# Side-chain swaps in a minibinder against a Flavobacteriaceae cupin

Our target is a cupin from Flavobacteriaceae: MSQNSSNQLFFLADEMQWEIASTGVLRQLTGFDDRVMMVNVRFKEGAIGPMHKHTHTQLTYVAEGKFEVTIESDTCVLKKGDSFQVPSNSLHGVLCIEEGILIDVFSPMRADFIK

Our first reference is this 65-residue minibinder: NPMTKEELALFEFLKRAMAEAVKRGASEKEYAESLAQIKKIGRKFLTKEHYEKLIKEINEILAMA

In silico complex, binder last:
Amino acid sequence: MSQNSSNQLFFLADEMQWEIASTGVLRQLTGFDDRVMMVNVRFKEGAIGPMHKHTHTQLTYVAEGKFEVTIESDTCVLKKGDSFQVPSNSLHGVLCIEEGILIDVFSPMRADFIK
Amino acid sequence: NPMTKEELALFEFLKRAMAEAVKRGASEKEYAESLAQIKKIGRKFLTKEHYEKLIKEINEILAMA
Repeated sequence: MSQNSSNQLFFLADEMQWEIASTGVLRQLTGFDDRVMMVNVRFKEGAIGPMHKHTHTQLTYVAEGKFEVTIESDTCVLKKGDSFQVPSNSLHGVLCIEEGILIDVFSPMRADFIK
Repeated sequence: NPMTKEELALFEFLKRAMAEAVKRGASEKEYAESLAQIKKIGRKFLTKEHYEKLIKEINEILAMA
């Protein structure tokens, strides 16, 4: 069972566990409180984050790899160093072109990710 | 019979996923996991009619590869 407590200030990559989010997609929570949450998401090449929406505003940074990102009707190919914004309730999806990692930040936190 | 906005976005997204695999030079064997995922997602979120259309168009993409 993975748990991030309110007292934890540092999140070391080698000490945290990945959980399965969907086929070819792993998720790893880092720091959060009620207002904000950061999540690392690892994608195998070809893996798909299916089109969906949520009330949380999302900012995403491409830490590694290459992704085709669709937000509503707009599509852009993003690579390491690029980022995107998902406004509240905007339909969005991700296709992993080259294996990589997205860093998702949500405001408010994704309470549905906490067990 | 027309797709909703959400179905159309997903339909086109899945076709681009297949087209990208072909563009990279992947064979059907090399992208079998991606194809399986595309089918799983399409079956879950598209109507039967639109899923069948998706599969037909994907097969056309693969035939041209």

All the structures and effects we discuss come from computation, with nothing measured at the bench.

## Leu14→Tyr

We begin in the binder's first helix, where Leu14→Tyr is predicted to improve binding greatly. Leucine makes no lasting contact, whereas tyrosine lies against the target's Ile48 and Met51 and hydrogen-bonds to the Met51 backbone. Here that seems to outweigh losses elsewhere, including the salt bridge from binder Lys5 to target Glu72. This mutant becomes the reference.

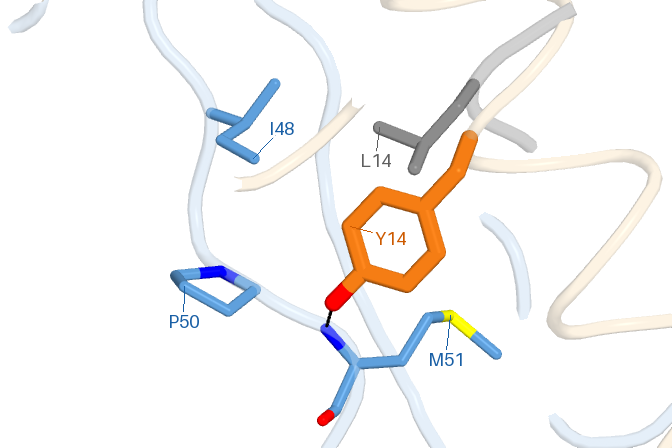
Leu14→Tyr beside Ile48, Pro50 and Met51, with the old side chain gray, the new one orange and these target residues blue. Here and below, any dashes link polar atoms that lie close in one sampled model; a bond that most other predictions lack is treated as absent in the text.

## Arg16→Val

Arg16→Val comes out far behind the reference in the prediction. The arginine forms a salt bridge with target Glu68 and hydrogen bonds with Thr70 and Thr75. With valine, the binder cannot be placed reliably, plausibly because a short hydrocarbon offers neither interaction.

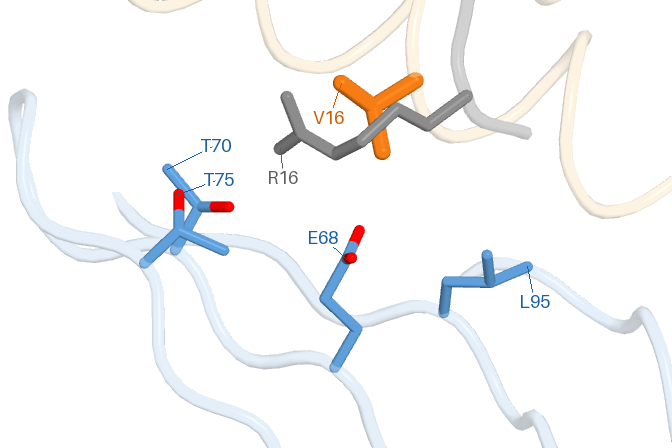
Arg16→Val with target Glu68, Thr70 and Thr75.

## Ala9→Gln

Earlier in the same helix, Ala9→Gln is predicted to impair binding. Alanine only grazes the target, while glutamine rests against its Glu72 and Leu91. Meanwhile, binder Glu33 loses target Pro50. Notice that added contact at one position need not make a better design.

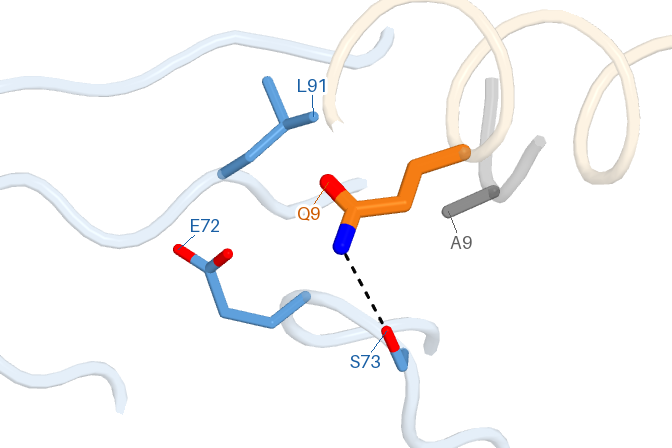
Ala9→Gln near target Glu72, Ser73 and Leu91.

## Ala17→Leu

With Ala17→Leu, predicted binding is severely impaired. Alanine sits just within reach of target Ile48 and Leu95, and the leucine mutant has no trustworthy bound arrangement. There may simply be too little room for a larger side chain.

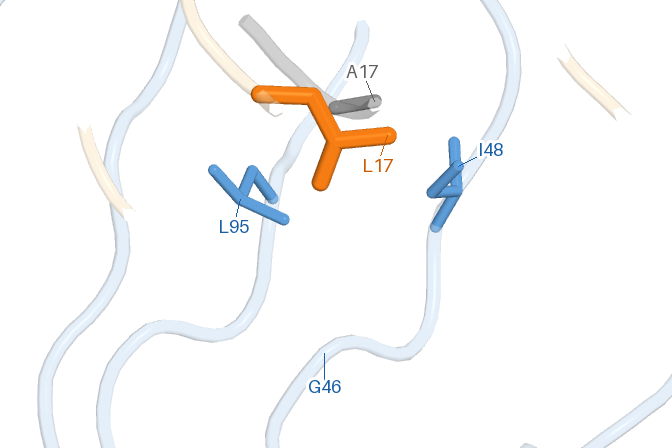
Ala17→Leu beside target Gly46, Ile48 and Leu95.

## Glu20→Lys

A charge reversal, Glu20→Lys, comes out behind in the prediction. Both side chains lean on target Leu95, so the local contacts do not explain the difference, although binder Phe13 does lose touch with target Ile48.

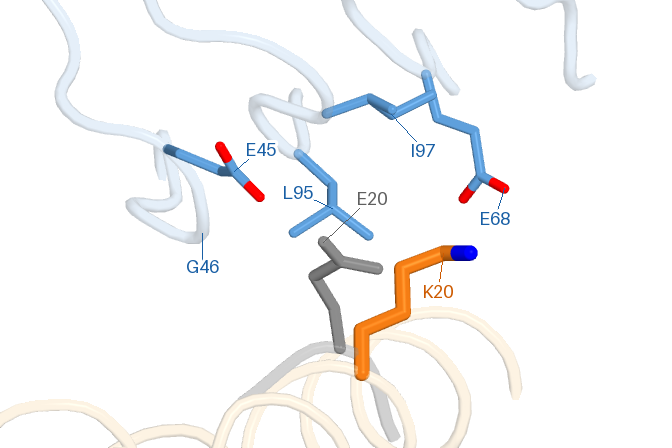
Glu20→Lys with target Glu45, Glu68 and Leu95.

## Glu20→Phe

At the same position, Glu20→Phe is predicted to improve binding. Where glutamate meets only Leu95 on the target, phenylalanine also covers Glu45, Gly46 and Ile97. A broad, uncharged ring probably suits this partly hydrophobic patch. We carry Phe20 forward alongside Tyr14.

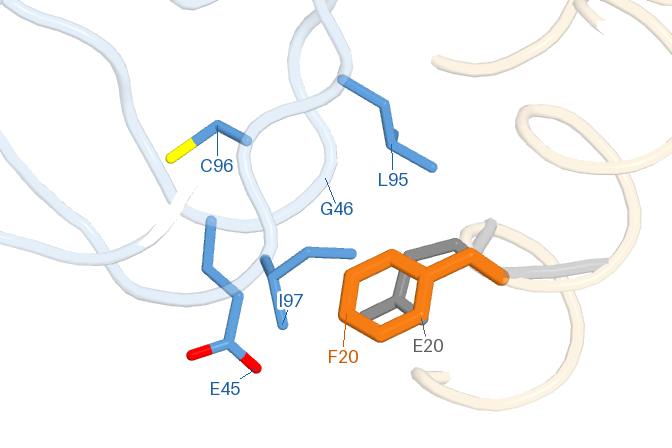
Glu20→Phe with target Glu45, Gly46, Leu95 and Ile97.

## Tyr14→Gln

The prediction puts Tyr14→Gln far behind our new reference. Tyrosine's contacts with target Ile48 and Met51 disappear, backbone hydrogen bond included. Glutamine can form hydrogen bonds too, but it finds no stable partner on the target, so a polar tip alone seems insufficient.

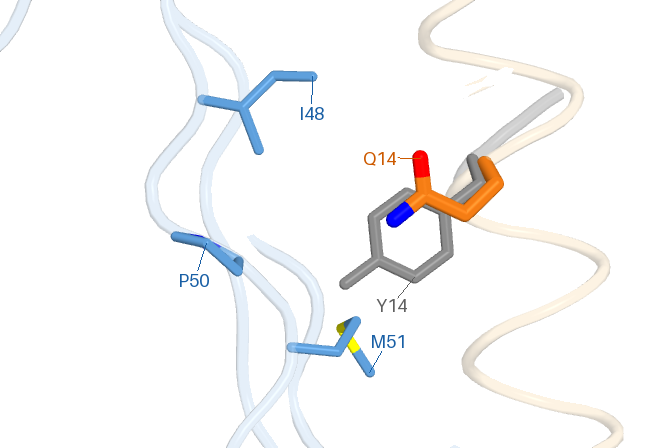
Tyr14→Gln beside target Ile48, Pro50 and Met51.

## Phe13→Glu

Next door, Phe13→Glu is predicted to impair binding sharply. The phenylalanine nestles among the target's Ile48, Met51, Gly93 and Val94, and with glutamate no dependable complex emerges. Burying a charge in such nonpolar surroundings is likely to be costly.

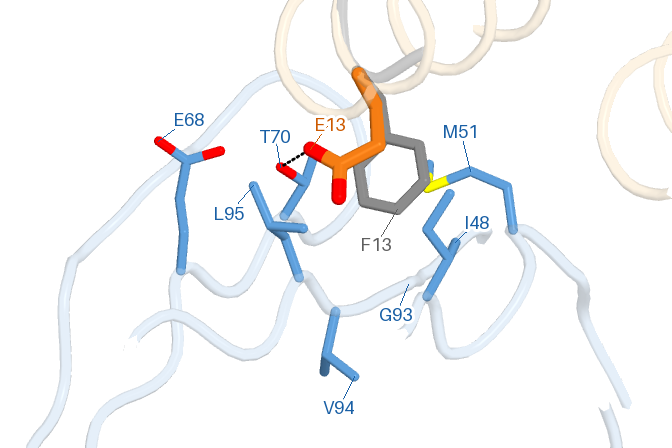
Phe13→Glu among target Ile48, Met51, Gly93 and Val94.

## Arg16→Lys/Phe20→Ser

The double mutant Arg16→Lys/Phe20→Ser comes out behind in the prediction. Lysine preserves the salt bridge to target Glu68 but lacks arginine's hydrogen bonds to Thr70 and Thr75. Serine retains only target Leu95 from the patch the ring covers. Either loss could matter, and we cannot separate them here.

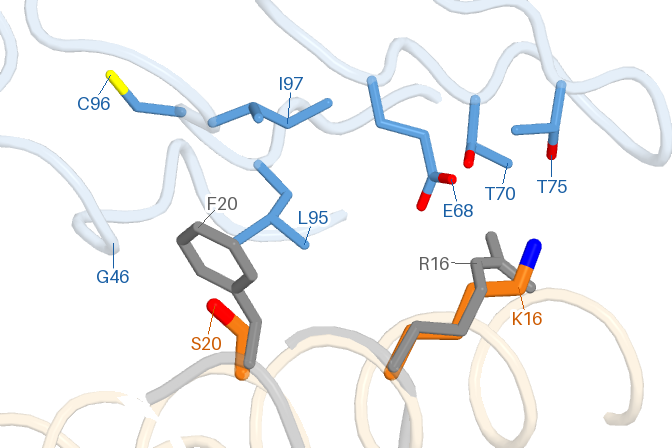
Arg16→Lys/Phe20→Ser with target Glu68, Thr70, Thr75, Leu95 and Ile97.

## Arg16→Glu

For Arg16→Glu, the predicted impairment is large. Arginine's salt bridge and hydrogen bonds vanish, and a negative charge now sits close to the target's own Glu68. Repulsion probably adds to the cost of those missing interactions.

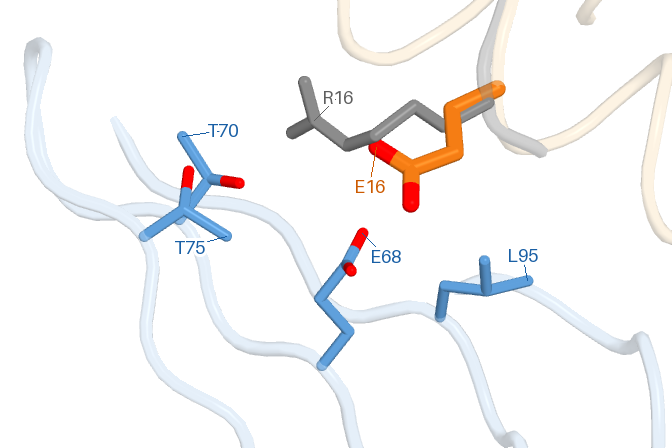
Arg16→Glu near target Glu68, Thr70 and Thr75.

## Phe13→Leu/Glu33→Ile

Phe13→Leu/Glu33→Ile changes both helices and lands far behind in the prediction. In the reference, Phe13 fills the site around target Ile48 and Met51, while Glu33 merely brushes target Ile48 and Pro50. The mutant has no reliable placement. We might suspect the missing ring, but neither swap is tested alone.

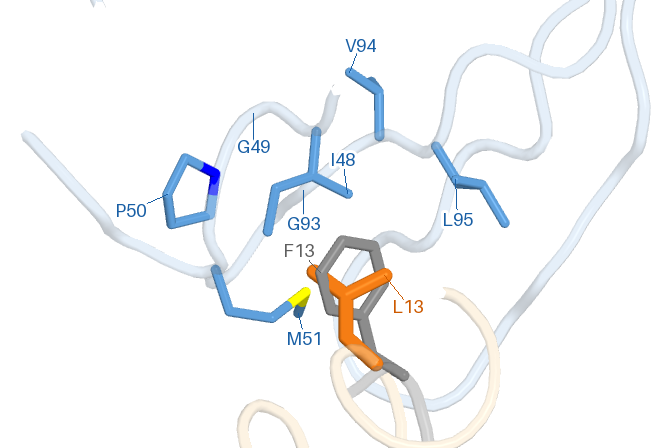
The Phe13→Leu swap among target Ile48, Met51, Gly93 and Val94.

## Phe20→Pro

Phe20→Pro is predicted to impair binding heavily. The ring's broad footprint shrinks to a glancing contact with target Leu95. Proline also lacks the backbone amide hydrogen that a helix uses, so it may disturb the binder's first helix.

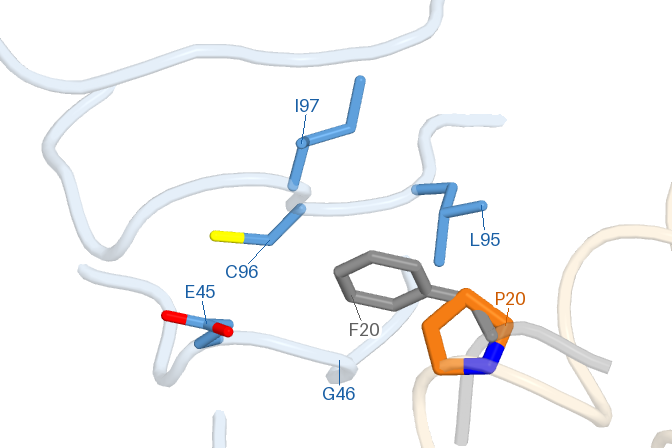
Phe20→Pro beside target Glu45, Gly46, Leu95 and Ile97.

## Ser34→Leu

Over on the second helix, Ser34→Leu comes out ahead in the prediction. Both residues only skim target Ile48, so direct contact offers little explanation. Nearby, binder Glu33 gains target Thr23 and binder Gln37 gains Ile48, while binder Leu10 loses target Leu91 and binder Arg24 loses its salt bridge to target Glu45. Perhaps the binder settles a little differently. Leu34 joins the reference.

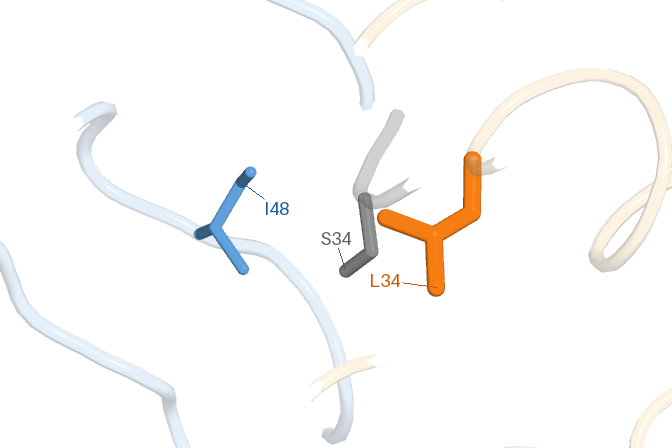
Ser34→Leu near target Ile48, with the old binder laid onto the new pose.

## Arg24→Phe

Back on the first helix, Arg24→Phe falls far behind in the prediction. Arginine rests against target Glu45, and phenylalanine adds Gly46. Other contacts shift in both directions, with binder Phe20 losing Glu45 and binder Tyr14 losing target Ile48. The new ring may unsettle its neighbours, but the contacts do not clearly explain so large a drop.

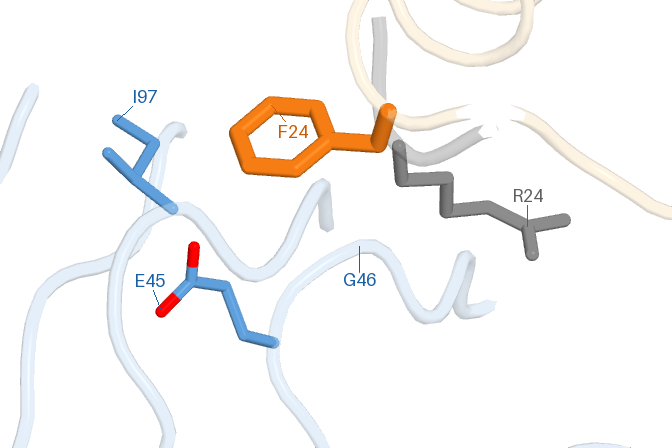
Arg24→Phe near target Glu45, Gly46 and Ile97, with the old binder laid onto the new pose.

## Phe20→Leu

Predicted binding is impaired by Phe20→Leu. Leucine holds none of the ring's contacts with target Glu45, Gly46, Leu95 and Ile97, and contacts elsewhere reshuffle. Being hydrophobic is apparently not enough here, and the ring's reach and shape probably matter.

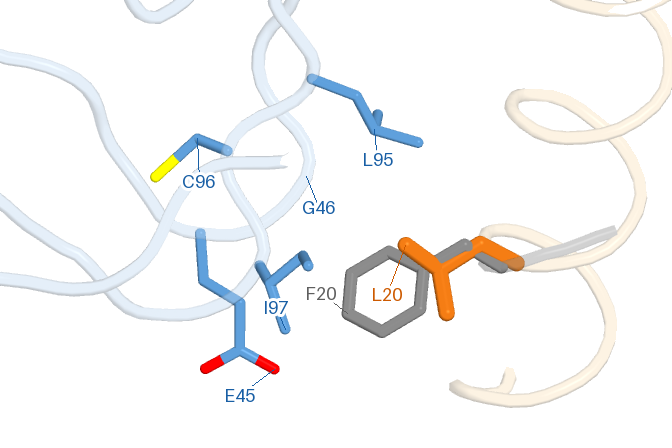
Phe20→Leu with target Glu45, Gly46, Leu95 and Ile97.

## Leu10→Val/Tyr14→Leu

Together, Leu10→Val/Tyr14→Leu are predicted to improve binding, and this mutant becomes the reference. Valine keeps the contact that Leu10 makes with target Met51, while Leu14 gives up tyrosine's contacts and hydrogen bond. On the binder's second helix, however, Leu34 now settles against target Ile48, and Phe45 meets target Met51 and Leu91.

Remember that tyrosine comes out far ahead of leucine in the starting background. The smaller pair may let the second helix approach more closely now, but we cannot credit either swap alone.

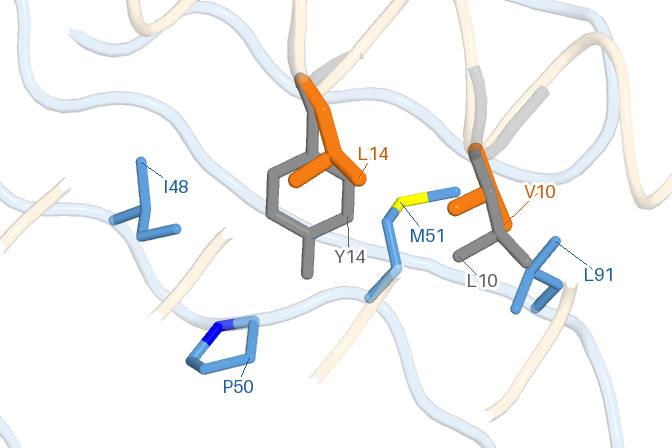
Leu10→Val/Tyr14→Leu with target Ile48, Pro50, Met51 and Leu91.

## Leu10→Val/Glu20→Phe/Ser34→Leu

These net swaps give the best design of the series, far ahead of the start in the prediction and with a confidently modelled interface.

Here is its sequence: NPMTKEELAVFEFLKRAMAFAVKRGASEKEYAELLAQIKKIGRKFLTKEHYEKLIKEINEILAMA

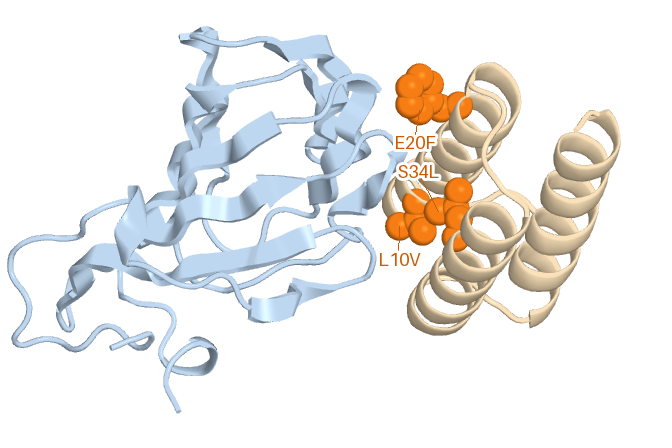
The whole final complex, with the target pale blue, the binder pale orange and the side chains that differ from the start as orange spheres.

So what does this cupin want from a binder? Along the first helix, the predictions favor phenylalanine at position 13 for the nonpolar site around target Ile48 and Met51, and another at position 20 over target Leu95 and Ile97. Between them they favor Arg16, which pairs with target Glu68 and hydrogen-bonds to Thr70 and Thr75. Binder Glu6 also bridges to target Lys53, though no mutant tests it.

The predictions also favor Leu34 on the second helix, where the binder's Glu33, Gln37, Ile41 and Phe45 complete the interface. Binder position 14 seems to depend on context, with tyrosine preferred in the starting background and leucine doing well alongside Val10, Phe20 and Leu34.

As for what to avoid in the binder, the predictions disfavor glutamate at 13 or 16, valine at 16, glutamine at 14 and phenylalanine at 24. They argue against lysine, leucine and especially proline at 20, and at positions 9 and 17 they prefer a small alanine to the larger side chains tried.